Student: The target is a bacterial bleomycin resistance protein, with this sequence: MKKVTQHVIPAVRVASYALSRPYYEKLGFRELWTHQFEPGHPVFAAIARGDMQIFLTEHVGDCAFGALVHFYVDDVDAVHAEFVRQGLHVTEPPGNDLGPSVRNMLMVDPDGNRLSFITVTEL

The starting binder is a nanobody: QLQLVESGGGLVQAGGSLRLSCTASGSTYFMGWFRQGPGKEREFVAYISWNGGDIYYADSVKGRFTISRDNAKNTLYLQMNSLKSEDTAVYYCAATGPYNLGEKVWGKGTRVTVSS

Predicted structure:
Amino acid sequence: MKKVTQHVIPAVRVASYALSRPYYEKLGFRELWTHQFEPGHPVFAAIARGDMQIFLTEHVGDCAFGALVHFYVDDVDAVHAEFVRQGLHVTEPPGNDLGPSVRNMLMVDPDGNRLSFITVTEL
Amino acid sequence: QLQLVESGGGLVQAGGSLRLSCTASGSTYFMGWFRQGPGKEREFVAYISWNGGDIYYADSVKGRFTISRDNAKNTLYLQMNSLKSEDTAVYYCAATGPYNLGEKVWGKGTRVTVSS
Repeated sequence: MKKVTQHVIPAVRVASYALSRPYYEKLGFRELWTHQFEPGHPVFAAIARGDMQIFLTEHVGDCAFGALVHFYVDDVDAVHAEFVRQGLHVTEPPGNDLGPSVRNMLMVDPDGNRLSFITVTEL
Repeated sequence: QLQLVESGGGLVQAGGSLRLSCTASGSTYFMGWFRQGPGKEREFVAYISWNGGDIYYADSVKGRFTISRDNAKNTLYLQMNSLKSEDTAVYYCAATGPYNLGEKVWGKGTRVTVSS
């Protein structure tokens, strides 16, 4: 039996991977692989931005819409500038509402899933 | 390595019933049935998600076949009713394991022959 290094990959519910894929590409995610038993059946996809991997699933049985996922990034202001250049709507731009050492930006995907990009610094 | 073993195939008269089983050597995520008739390409039959929330059938078997799974036993079932001669095929179980959800593993198949 092979050992698997411990990690976590959250699944996020989407109605259509075809619609969500270009949105997440603008967020800097790349497709790693997809799975589908037959054309027209629900898609299950793995996507990643650097080392941050998530699943996008069309399967109703996997999870509900409206997930919240936190992405901890080195520089959320740089990520914000990238998203603005991509023409993305930023729901809440980076701010320190959670404290002086926490900068948080909120994005909402086409299905209402909340994607929080966060930089934490020591004071 | 995930291994799949099908059983329950055999010879049956048209209009009859058979129940196929597929036992996996470990936990599986996506599971389904495919079949290959004489001189034909392998075709999709039925699919079931991990918790049974997503179930799909090929049009040719809708209303006659029922897919189900028992995750405690790592076993997939196909209940085949009202069998027709065109259902004659080798039936294959396919599944994905917990370590590589994008790659299907196949069983060796179980033969179903429907006589008229």

Which site are we looking at?

Tutor: A patch of target strands and loops, including W33, H35, F37, H41, F44 and the stretch from H59 to D62. Numbering is sequential along each chain, without an antibody scheme. Every structure and binding outcome here is computed rather than measured.

Student: Is G53E/D54N affinity-enhancing, affinity-reducing or neutral?

Tutor: Affinity-reducing, by prediction, so the start remains our baseline. These mutations shift a negative charge along the binder's CDR2 loop. Neither design has a reliable placement on the target, so contacts cannot explain the loss.

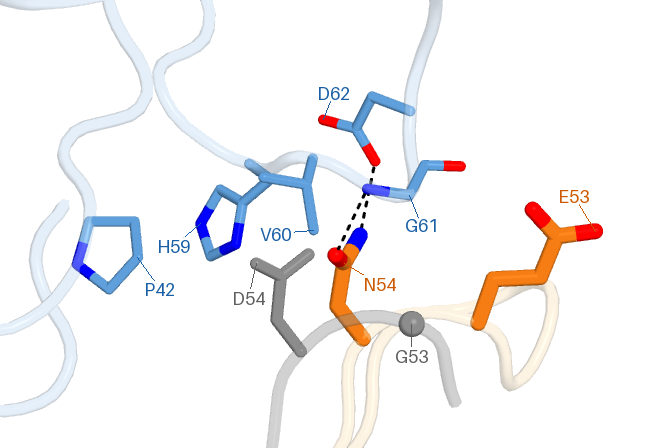
G53E/D54N near target H59 to D62, with old side chains gray, new ones orange and target residues blue. Only one of the repeated predictions is pictured each time, with dashes for its possible hydrogen bonds; the description keeps to bonds found in a majority of the models.

Student: Would G102P/K104M count as affinity maturation?

Tutor: Yes, predicted affinity improves, and this becomes the baseline. The binder now settles into a defined position, with CDR3's P102 against target W33 and H35, and M104 against target F37. Proline may stiffen the loop, while methionine offers an uncharged surface to an aromatic ring, but their contributions aren't separated.

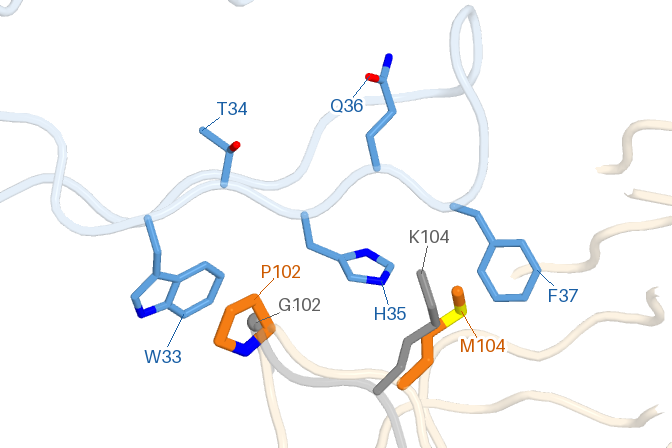
G102P/K104M beside target W33, H35 and F37.

Student: Is G32L/M104Q a poorer binder than the baseline?

Tutor: Yes, it is predicted to be far poorer. Binder G32, just after CDR1, grazes target F37, and M104 rests against that same ring. The variant has no dependable placement. Leucine may crowd the spot, and glutamine may be too polar for it.

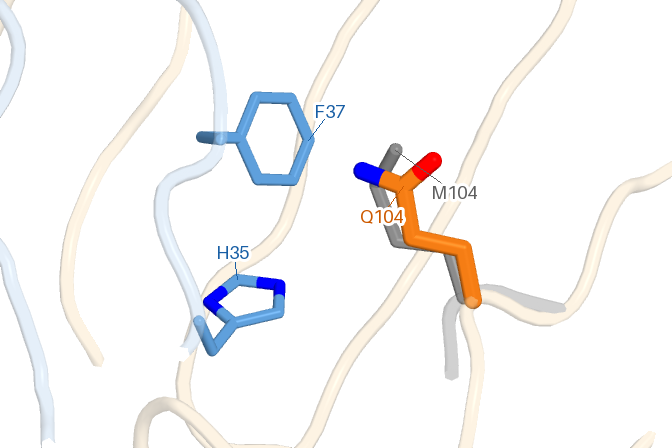
M104Q overlaid on the baseline's pose, beside target H35 and F37.

Student: Does G53I/M104D make the binder less effective?

Tutor: Yes, less effective in the model, so the baseline stays. I53 meets target V60 and G61 more fully than glycine does, while D104 trades packing on target F37 for a hydrogen bond to H35. That bond may not repay the loss of nonpolar contact.

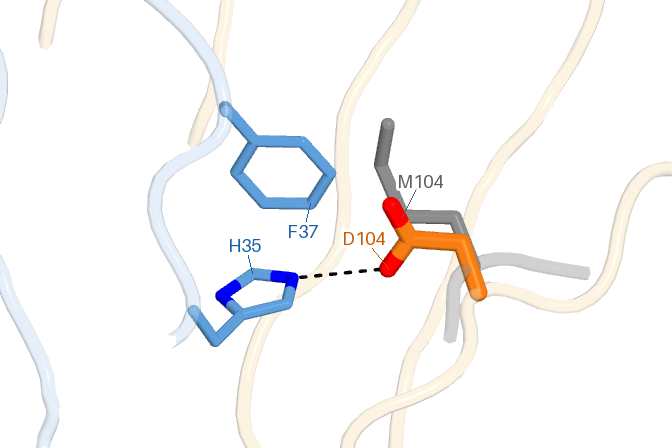
M104D beside target H35 and F37.

Student: Would Y56F/T96Y make the binder better?

Tutor: Probably not; its predicted binding is much worse. In the baseline, Y56, flanking CDR2, lies against target H41 and P42, and CDR3's T96 against target H35. The variant no longer docks convincingly. The missing hydroxyl at 56, the added bulk at 96, or both could be responsible.

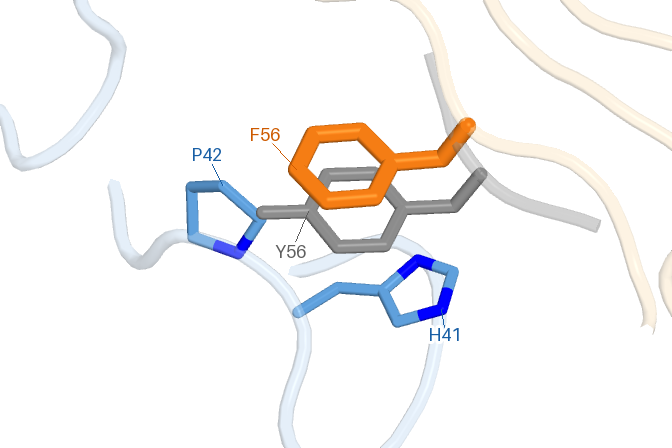
Y56F beside target H41 and P42.

Student: How does F30Y/L101P affect binding?

Tutor: Neutral is the prediction, so neither mutation is kept. In CDR1, Y30 adds hydrogen bonds to target H59 and D62 but gives up packing on H35 and F44. P101 keeps target W33 and loses H35, while binder N100 gains hydrogen bonds to target W33 and Q53. Polar gains may simply offset packing losses.

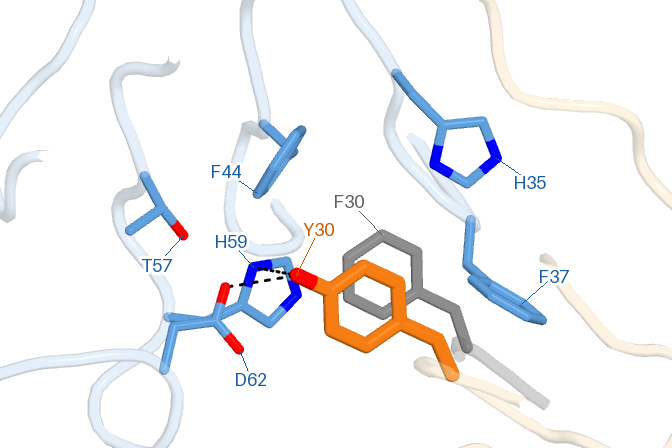
F30Y among target H35, F37, F44, H59 and D62.

Student: How would you categorise G97S/L101I?

Tutor: As affinity-enhancing in the model, making it the new baseline. Binder position 97 has no consistent target contact either way. Isoleucine at 101 keeps target W33 and exchanges H35 for F44, so its branching may suit those aromatics. Elsewhere, binder N51 loses packing on target G61, and binder D54 approaches the like-charged target D62, so contacts only partly explain the gain.

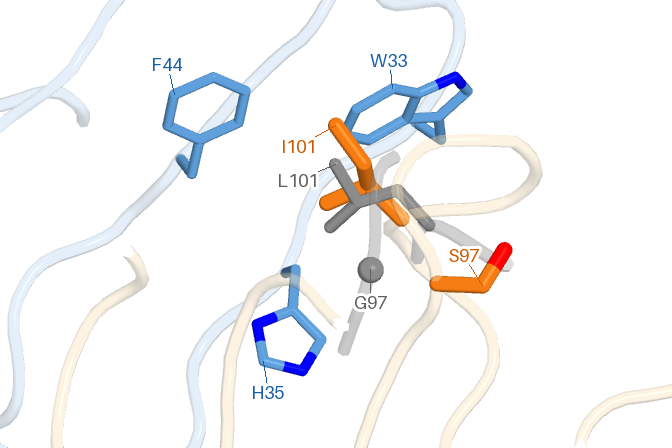
G97S/L101I with target W33, H35 and F44.

Student: Would F30L/G53I be an affinity-maturing change?

Tutor: Yes, it matures computed affinity, and both mutations join the baseline. The smaller L30 keeps target H59 and meets F37 instead of H35 and F44, while I53 rests on target G61. Binder Y29 gains hydrogen bonds to target H59 and D62, and binder D54 no longer sits close to D62. The benefit may come partly from these neighbours settling better.

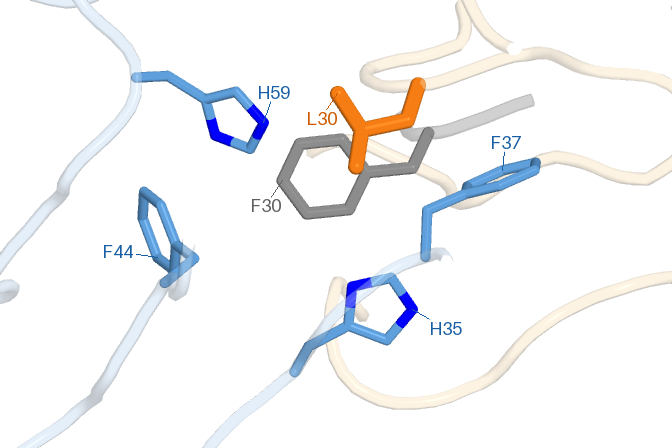
F30L among target H35, F37, F44 and H59.

Student: Does G32I/Y47F bind more poorly than the baseline?

Tutor: Yes, far more poorly, by prediction. Binder Y47, at the foot of CDR2, contacts target F37 and H41 and hydrogen-bonds to H59. Phenylalanine lacks its hydroxyl, and isoleucine at 32 may crowd target F37. The variant has no trustworthy pose to check either idea against.

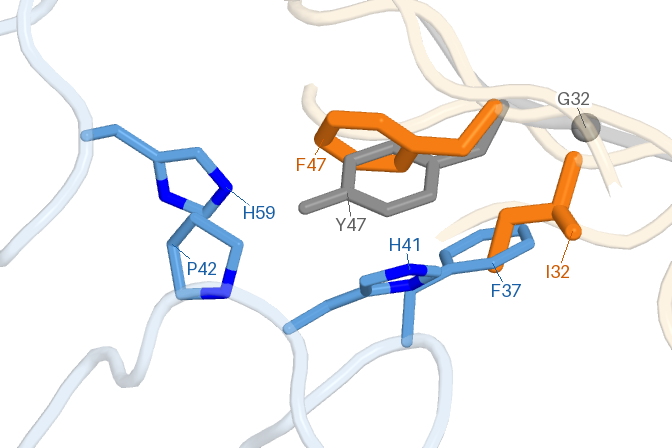
G32I/Y47F overlaid on the baseline's pose, near target F37, H41 and H59.

Student: Does Y29S/M104L render the binder less effective?

Tutor: Yes, much less effective in the model, with no settled placement. Serine is probably too short to replace Y29, which touches target F44 and bonds to H59 and D62. Leucine stays nonpolar but may fit target H35 and F37 less well than flexible methionine.

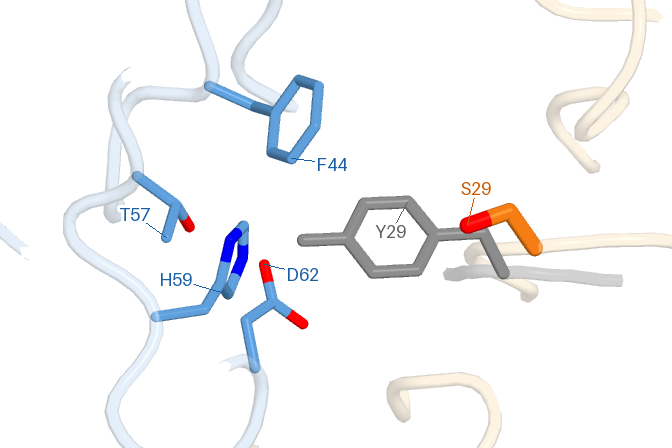
Y29S near target F44, H59 and D62.

Student: Would Y56N/P102Q improve the binder?

Tutor: Probably not; modelled binding looks far worse. Q102 still meets target W33, but N56 only brushes target H41 and loses P42. Binder Y29 and Y47 also lose their hydrogen bonds to target H59, suggesting that the disturbance spreads across the interface.

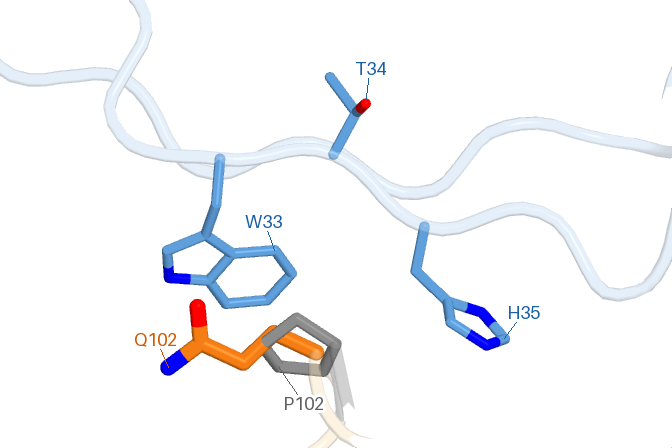
P102Q beside target W33, T34 and H35.

Student: What is the effect of Y47H/D54L?

Tutor: Negative, and strongly so in the prediction. H47 keeps its packing but bonds to target H41 instead of H59. L54 still touches target V60, but its side chain cannot reproduce aspartate's hydrogen bonds to the V60 and G61 backbone. Binder Y29 and N51 also lose bonds to this loop, which seems to need precisely placed polar partners.

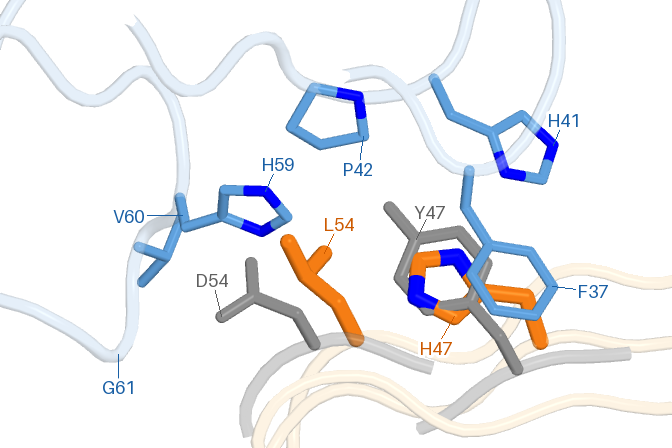
Y47H/D54L with target F37, H41, H59, V60 and G61.

Student: Does Y29L/Y47P enhance affinity, reduce it or leave it flat?

Tutor: It sharply reduces predicted affinity, and the binder's position becomes uncertain. Both tyrosines hydrogen-bond to target H59 in the baseline, and neither replacement side chain can. Proline may also distort the binder strand at 47.

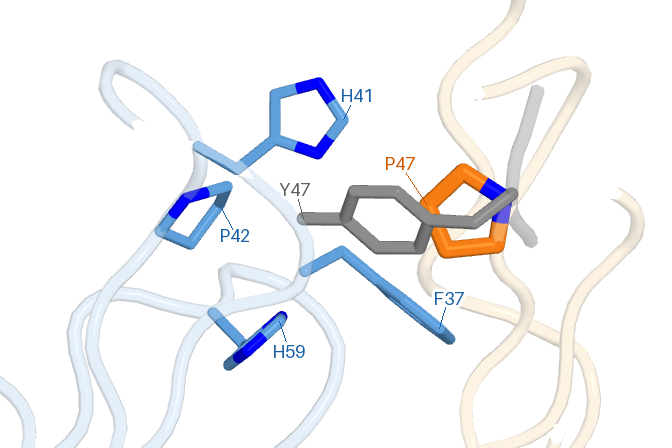
Y47P near target F37, H41 and H59.

Student: Would Y29N/P102I mature affinity?

Tutor: No, it is expected to erode affinity badly, and no clear docking remains. Asparagine is polar but probably lacks tyrosine's reach across target F44, H59 and D62. Isoleucine removes proline's backbone constraint beside target W33. Either change could account for the loss.

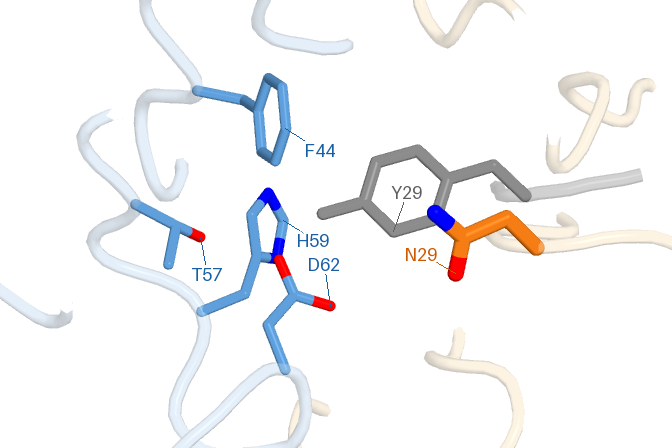
Y29N near target F44, H59 and D62.

Student: Is N51F/Y56A a poorer binder than the baseline?

Tutor: Yes, far poorer in the model. N51's hydrogen bond to the target's G61 backbone gives way to a glancing touch from phenylalanine. A56 retains target H41 but not P42, and binder W50 loses its bond to target D62. The grip on both target loops appears to loosen.

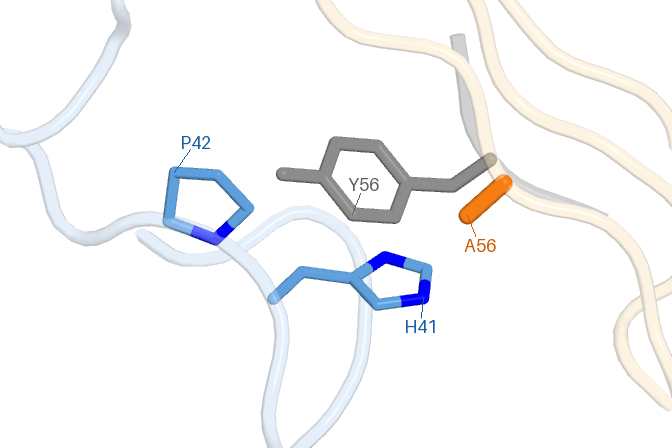
Y56A beside target H41 and P42.

Student: Does I101T/P102V leave the binder less effective?

Tutor: Yes, predicted binding is much weaker. Both positions still touch target W33, but T101 lacks the contacts that the baseline's I101 makes with target H35 and F44. Smaller, polar threonine may cover this patch poorly, and valine may loosen the loop.

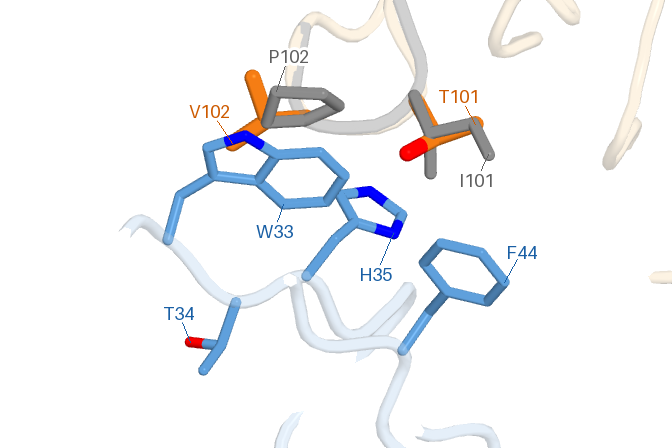
I101T/P102V beside target W33, H35 and F44.

Student: Which design comes out best overall?

Tutor: The one carrying F30L/G53I/G97S/L101I/G102P/K104M. It is predicted to bind far better than the start, with moderate confidence in its interface. Its sequence is: QLQLVESGGGLVQAGGSLRLSCTASGSTYLMGWFRQGPGKEREFVAYISWNGIDIYYADSVKGRFTISRDNAKNTLYLQMNSLKSEDTAVYYCAATSPYNIPEMVWGKGTRVTVSS

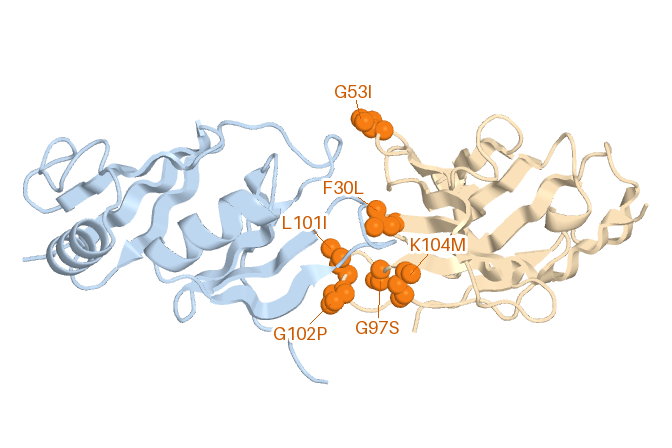
The final complex, with the target pale blue, the binder pale orange and side chains that differ from the start as orange spheres.

Student: So what does this target want from a binder?

Tutor: The predictions favor nonpolar side chains against target W33, H35, F37 and F44, supplied by binder L30, I101, P102 and M104. Around the target's H59 to D62 loop, they favor hydrogen bonding from binder Y29, Y47, W50, N51 and D54, with I53 packing alongside. Target H41 and P42 appear to suit the broad ring of binder Y56.

They disfavor variants with polar residues at binder 101 or 104, bulk at 32 or 96, nonpolar replacements at 51 or 54, or substitutions of the tyrosines at 29, 47 and 56. Because the mutations come in pairs, each single-position preference remains an inference.